# Fitting an antibody to a DUF721 domain-containing protein

How can an antibody cover a surface where positive charges, polar groups and oily side chains lie side by side? This mostly helical site on a DUF721 domain-containing protein from Betaproteobacteria poses that problem, since burying nonpolar groups tends to help binding while stripping water from charged ones carries a cost.

Target sequence: MRGKTQSVTQIIDGATSLSQLQALARDGQNRLQAILPLLPVSMRSLVQSGGVEGDAWCILVPNSAMAAKLRQFLPSLCAHLRTKGWNVQTITVKVINS

Starting antibody Fv: VH: QVQLKESGPGLVQPSQTLSLTCTVSGFSLTEYSVNWVRQATGRGLEWMGGVYPDGETDYNSALKSRLTITRDTSKSQVFLKMHSLQSEDTATYYCARIESIPPSGYLAMAAWGQGTTVTVSS VL: DIQMTQSPASLSASLGETVTIECRASEDIDGELAWYQQKPGKSPQLLIYNADNLDTGVPSRFSGSGSGTQYSLKINSLQSEDVASYFCQHFDDLPYTFGGGTKLELK

In silico complex, binder last:
Amino acid sequence: MRGKTQSVTQIIDGATSLSQLQALARDGQNRLQAILPLLPVSMRSLVQSGGVEGDAWCILVPNSAMAAKLRQFLPSLCAHLRTKGWNVQTITVKVINS
Amino acid sequence: QVQLKESGPGLVQPSQTLSLTCTVSGFSLTEYSVNWVRQATGRGLEWMGGVYPDGETDYNSALKSRLTITRDTSKSQVFLKMHSLQSEDTATYYCARIESIPPSGYLAMAAWGQGTTVTVSS
Amino acid sequence: DIQMTQSPASLSASLGETVTIECRASEDIDGELAWYQQKPGKSPQLLIYNADNLDTGVPSRFSGSGSGTQYSLKINSLQSEDVASYFCQHFDDLPYTFGGGTKLELK
Repeated sequence: MRGKTQSVTQIIDGATSLSQLQALARDGQNRLQAILPLLPVSMRSLVQSGGVEGDAWCILVPNSAMAAKLRQFLPSLCAHLRTKGWNVQTITVKVINS
Repeated sequence: QVQLKESGPGLVQPSQTLSLTCTVSGFSLTEYSVNWVRQATGRGLEWMGGVYPDGETDYNSALKSRLTITRDTSKSQVFLKMHSLQSEDTATYYCARIESIPPSGYLAMAAWGQGTTVTVSS
Repeated sequence: DIQMTQSPASLSASLGETVTIECRASEDIDGELAWYQQKPGKSPQLLIYNADNLDTGVPSRFSGSGSGTQYSLKINSLQSEDVASYFCQHFDDLPYTFGGGTKLELK
């Protein structure tokens, strides 16, 4: 750093190396595997990890009906991940269409 | 003990705005969603909308244009505000908690308030 | 919206009889259906979730069944405290609509 408070760009650049992005993707996938048993069977093949950033984790779902259901579970999912050793403060839900 | 209790005016005039409060105890609003359901004679039960543990909301599309649900987690309160009341909005209004029932996470409204009756009359 | 058609709208039965209440969804709801009992002047109370699971404390004379679009609530050996209105509700997609209800009375 050039001796002043880092800009958002400098922080992003420092965190975005390929090996760091791959580690974050693996972490997101490991979180997903840990929570699948807590989800209804019908949802397990449809939810995906969207990324880990700090103490936040994003879960991707295919439609708004799934998002509505998943939002009911979020507190229990966070609690479960914390008992497994993750530092999770929030889980966000994003609908993806394909 | 899980409890929900609705409060608000019993009589409101047409075209006015309804404001109701659901006060909860025995759980945090960051743990469970709270939903509003109303029951009018001749219309049965109607799901109106709700607020999730993360603060997001969803509404019945039939009511969405005039309905707003908000909450204050520090006061354990959920609010309903509905504009442009008409006589067909006369109903008993309930708040209820949706449960995600283990192990498979099935949904149901397992805890209900006692309801508050709202009459829309000139 | 998924519409829930409940039948009959009203029903009279004697103590000890078995009664069946039907609920039909306009679309497949994959068993995501709850049944509620509402006694006069009271709020609804959960009886059954996910079509066939009894809520804690619900008497075993109540049972649910069904799949796809067709669901039933059965009350074996009717008792006087079973006089109530009964409603189904789905949780497949928004809005979470209710059936029109069935009012059960004693003969």

The structures and the direction of every binding change are computational predictions, with no measurement to confirm them. Antibody residues carry H: or L: for the heavy or light chain and are numbered sequentially along each chain; target residues have no prefix. Each round starts from the working design, the best so far, and is compared with it.

## CDR-L3 and the heavy-chain contacts around A68 and Q72

What does L:Y96P do in CDR-L3, where the tyrosine only grazes A68? The predicted effect is negative, and the mutation is dropped. Proline makes no lasting contact with the target. Since little direct contact is lost, the cost may come from a change in the loop's shape or support.

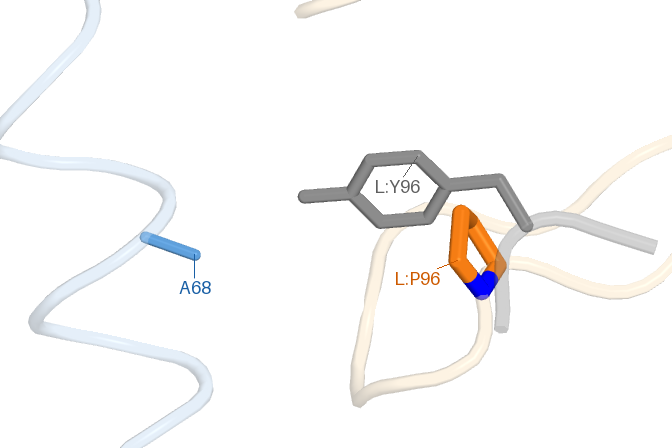
L:Y96P beside A68, with the old side chain in gray, the new one in orange and target residues in blue. The close-ups each come from a single predicted structure, whose polar contacts are dashed; the text counts only contacts that most of the models share.

The CDR-H2 residue H:Y52 lies against A68, R71 and Q72, so what follows from H:Y52F? It is expected to reduce affinity sharply, and tyrosine stays. The mutant cannot be placed reliably on the target. Only a hydroxyl is removed, which suggests that this group matters, although the contacts do not show how.

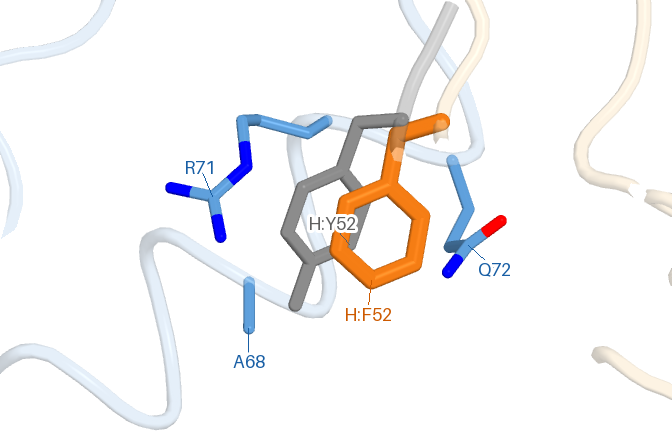
H:Y52F with target residues A68, R71 and Q72.

How does H:L107M fare in CDR-H3, where leucine rests on Q72 and F73? Predicted affinity is about the same, so the working design keeps leucine. Methionine meets K69 and Q72, perhaps trading one nonpolar contact for another of similar worth.

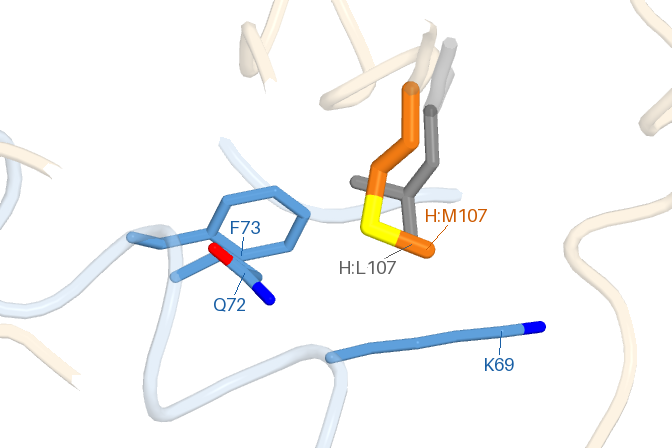
H:L107M near K69, Q72 and F73.

What happens when CDR-L3 takes L:F91K and L:D93P, replacing a phenylalanine that brushes K69 and an aspartate that sits against A65? The pair is computed to be strongly unfavorable and is discarded. No dependable bound structure emerges. Lysine might repel K69 and proline might distort the loop, but their effects cannot be separated.

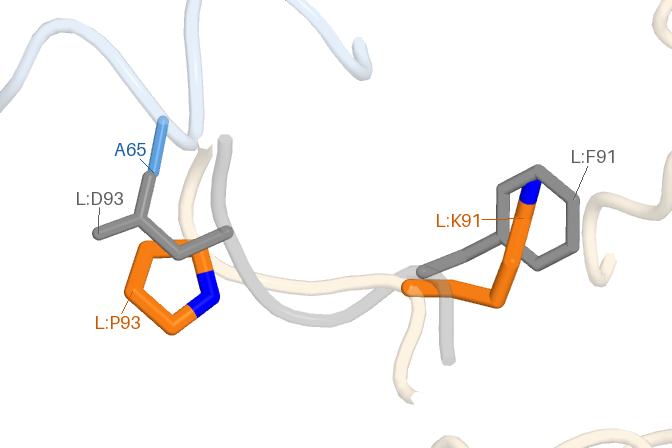
L:D93P and L:F91K shown with A65.

And what of L:F91Y with L:D92H, where both original residues skim K69 and the aspartate also skims A65? This pair is expected to enhance affinity, and both mutations enter the working design. L:Y91 still only brushes K69, while L:H92 makes a backbone hydrogen bond to it. In CDR-H3, H:S100 now lies against Q72 and hydrogen-bonds to its backbone, and H:P102 reaches L38. The gain may reflect a better seating of both loops, and neither mutation can be credited alone.

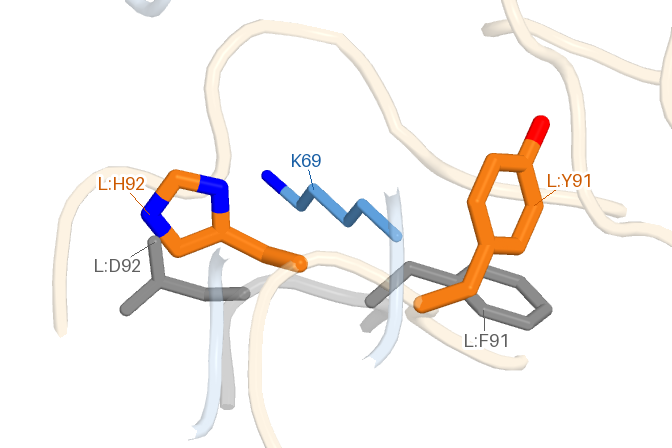
L:D92H and L:F91Y beside K69.

What comes of combining H:Y52F with H:L107F, when the tyrosine contacts A68, R71 and Q72, and the leucine now contacts K69, Q72 and F73? The predicted effect is negative, so neither is kept. Both phenylalanines retain those partners, and H:P53 gains contact with Q72, so the contacts do not explain the decline. The missing hydroxyl is a plausible cause, given the earlier result for H:Y52F alone.

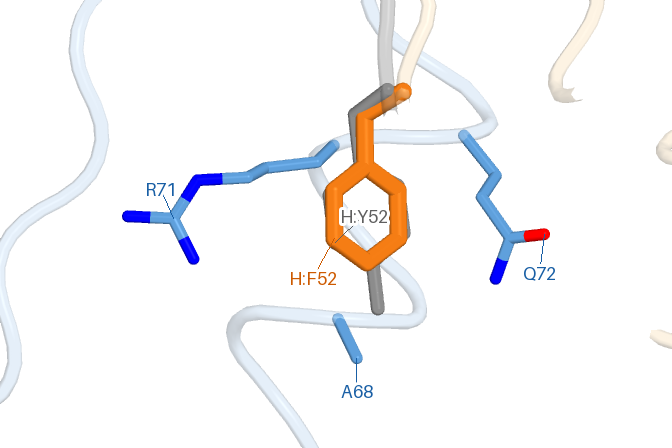
H:Y52F shown against A68, R71 and Q72.

## The rim near S64 and P40

The CDR-L3 leucine L:L94 leans on A68, so how does L:L94F compare? It is computed to be unfavorable, and leucine remains. Phenylalanine touches S64 as well as A68, but the broad, rigid ring may fit this edge less comfortably. Touching more of the target need not improve a design.

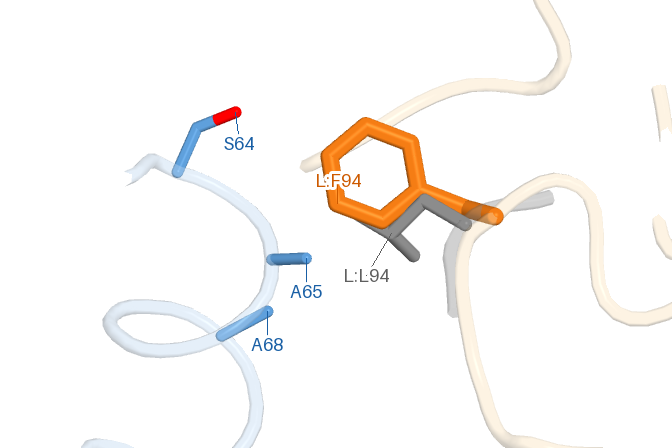
L:L94F with S64, A65 and A68.

What does H:G105S change in CDR-H3, where glycine makes only glancing contact with F73? The computed effect is neutral, and the mutation is not adopted. Serine settles against P40, a small contact that apparently adds little or is offset by the loss of glycine's flexibility.

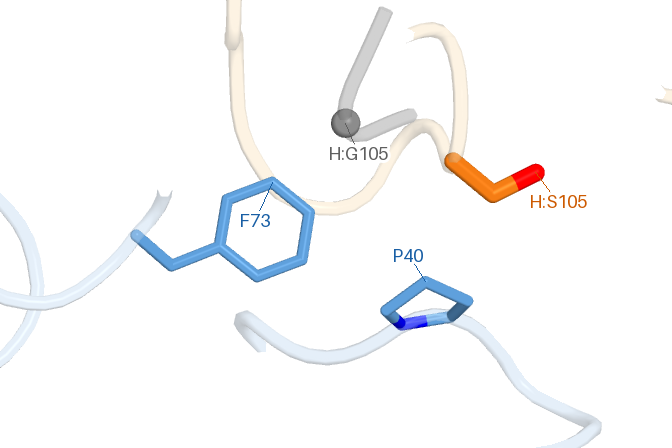
H:G105S shown with P40 and F73.

## The helical face from S64 to F73

How does the design respond to H:D58E with H:L107K, given that the CDR-H2 aspartate grazes A68 and the leucine lies on K69, Q72 and F73? Together they are expected to reduce affinity greatly, and both are rejected. H:E58 only skims S64, A68 and R71, and H:K107 holds no stable contact, although L:L94 picks up A65. A positive charge replacing a nonpolar group near K69 is a likely cause, but the glutamate may contribute.

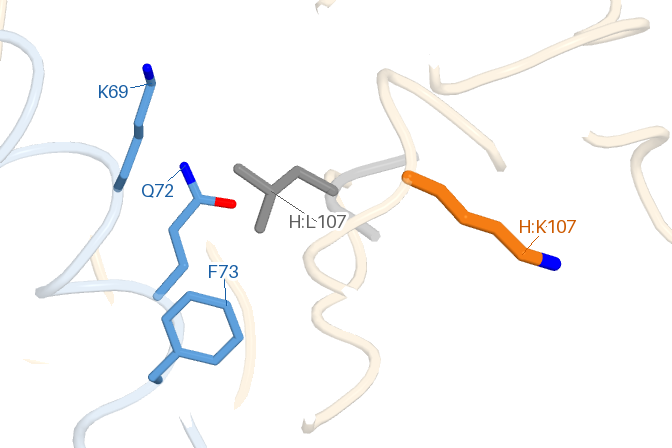
H:L107K with target residues K69, Q72 and F73.

What if that same leucine, against K69, Q72 and F73, undergoes H:L107I instead? The predicted effect is positive, and isoleucine joins the working design. It contacts K69 and Q72 but no longer F73. H:S100 also loses F73 and its hydrogen bond to the Q72 backbone, and L:H92 loses its bond to K69. These losses do not account for a gain. One possibility is that isoleucine, branched close to the backbone, steadies the loop while keeping the position nonpolar.

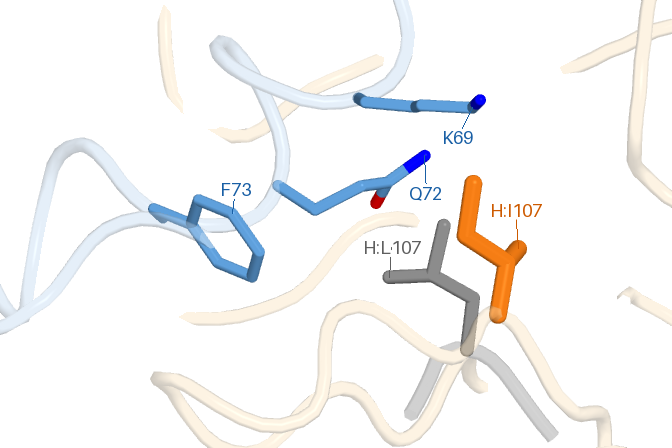
H:L107I beside K69, Q72 and F73.

With L:L94 now only brushing S64 and A68, what does L:L94K do? This mutation is expected to reduce affinity and is set aside. Lysine keeps just a faint touch on S64, while H:S100 regains F73. As both phenylalanine and lysine fall short here, the position may prefer a moderately sized aliphatic side chain.

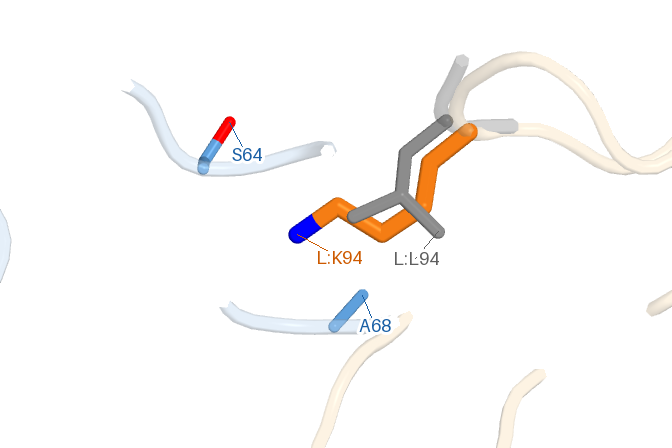
L:L94K near S64 and A68.

## The heavy-chain loops at L38, R71 and Q72

In CDR-H3, H:P103 rests on L38, so what is the effect of H:P103I? Computed affinity hardly moves, and proline stays. Isoleucine keeps the L38 contact and adds a hydrogen bond between their backbones. H:S100 and H:I107 gain F73, and L:H92 recovers its backbone bond to K69, but H:P102 leaves L38. The gains may be balanced by that loss and by a less rigid loop.

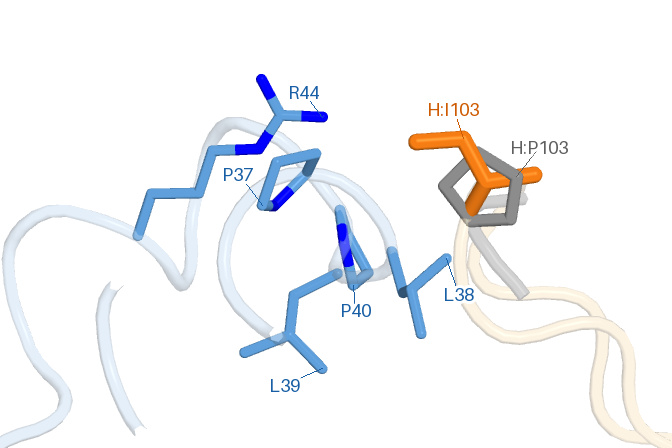
H:P103I with P37, L38, L39, P40 and R44.

What about H:D54T with H:D58S in CDR-H2, where the first aspartate contacts R71 and L74 and forms a salt bridge with R71, and the second grazes A68? The predicted effect is strongly negative, so both aspartates remain. The bound arrangement is too uncertain to describe. Neutral threonine cannot form the salt bridge, which is the likeliest explanation, though this round does not isolate it.

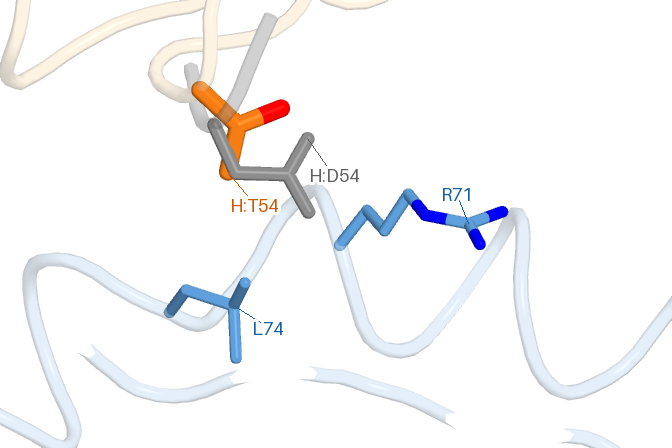
H:D54T shown with R71 and L74.

How do H:P103T and L:Y91H fare together, replacing the proline on L38 and the tyrosine that skims K69? They are expected to leave affinity about unchanged, and neither is carried forward. Threonine contacts L38 and makes the same backbone hydrogen bond as isoleucine, while L:H91 still only skims K69. Contacts elsewhere shift just as with H:P103I, suggesting that the rearrangement follows from removing proline more than from the side chain that replaces it.

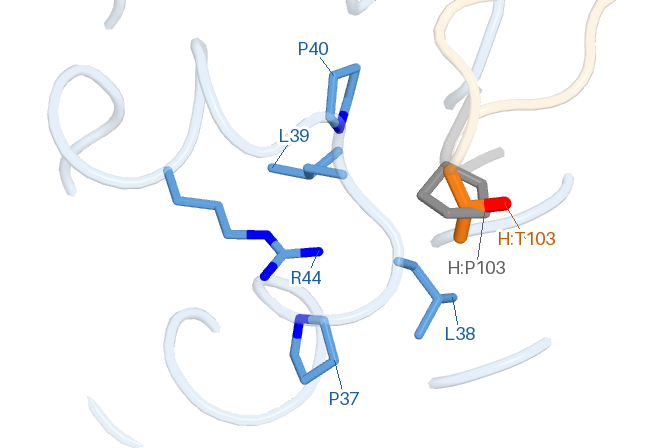
H:P103T near P37, L38, L39, P40 and R44.

The neighboring H:P102 lies against L38 and F73, so what does H:P102E bring? The change is computed to be unfavorable, and proline is retained. Glutamate keeps L38 and hydrogen-bonds to S76 but gives up F73, which H:S100 now contacts. The new bond probably does not repay the cost of placing a charge on an oily patch.

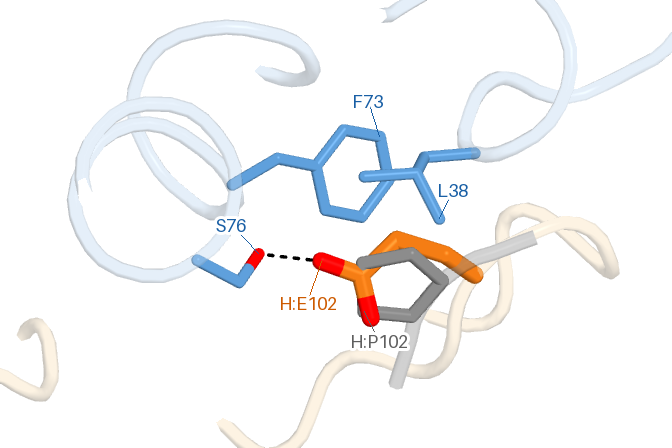
H:P102E with L38, F73 and S76.

What results from H:I98F with L:Y91F, where the CDR-H3 isoleucine now only brushes Q72 and the tyrosine grazes K69? The predicted effect is negative, and the working design is unchanged. H:F98 presses on Q72, while L:F91 remains at the fringe of K69. H:S100 gains F73 and L:H92 regains its backbone bond to K69, but H:P102 loses F73. The larger ring may displace CDR-H3, or the light-chain hydroxyl may matter; the pair leaves this open.

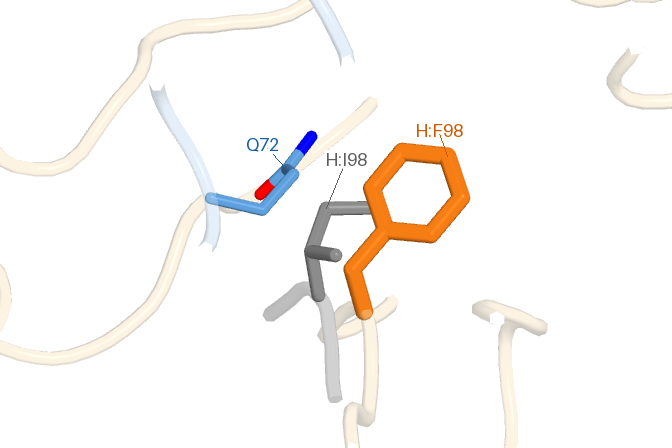
H:I98F beside Q72.

## The whole interface

The best design carries L:F91Y, L:D92H and H:L107I. Together they are expected to enhance affinity greatly over the start, and the interface is modelled with confidence.

Final sequence: VH: QVQLKESGPGLVQPSQTLSLTCTVSGFSLTEYSVNWVRQATGRGLEWMGGVYPDGETDYNSALKSRLTITRDTSKSQVFLKMHSLQSEDTATYYCARIESIPPSGYIAMAAWGQGTTVTVSS VL: DIQMTQSPASLSASLGETVTIECRASEDIDGELAWYQQKPGKSPQLLIYNADNLDTGVPSRFSGSGSGTQYSLKINSLQSEDVASYFCQHYHDLPYTFGGGTKLELK

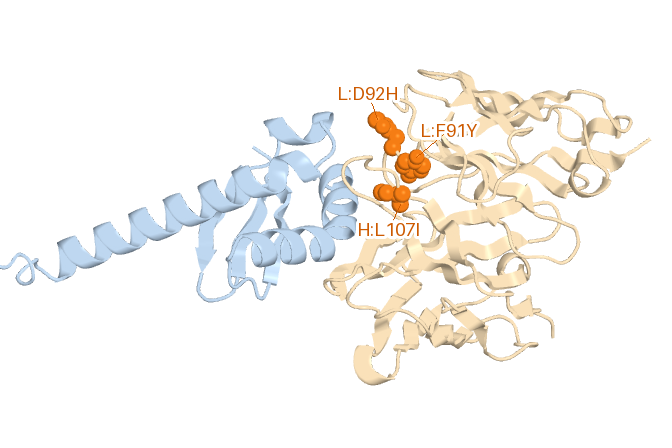
The whole final complex, with the target in pale blue, the antibody in pale orange and side chains that differ from the start as orange spheres.

What does this target want from a binder? The predictions favor acidic partners for its basic residues, with H:D54 paired to R71 and L:E32 to K69. They favor tyrosine over phenylalanine at H:52, against A68, R71 and Q72. H:S33 hydrogen-bonds to Q72, H:P53 meets P75 and H:E56 lies along R71, although these three, like L:E32, are never varied.

In CDR-H3, the predictions favor an aliphatic side chain at H:107, with isoleucine the best of those tried, and proline over glutamate at H:102, against L38 and F73. H:103 and H:105 appear more tolerant. In CDR-L3, they favor L:Y91 and L:H92 as a pair, with L:D93 left against A65 and leucine at L:94.

They argue against lysine near the target's basic helix, proline in CDR-L3, phenylalanine at L:94 or H:98, and removal of the CDR-H2 aspartates, though several of these warnings rest on paired mutations. An extra contact or hydrogen bond is not enough by itself to raise predicted affinity at this site.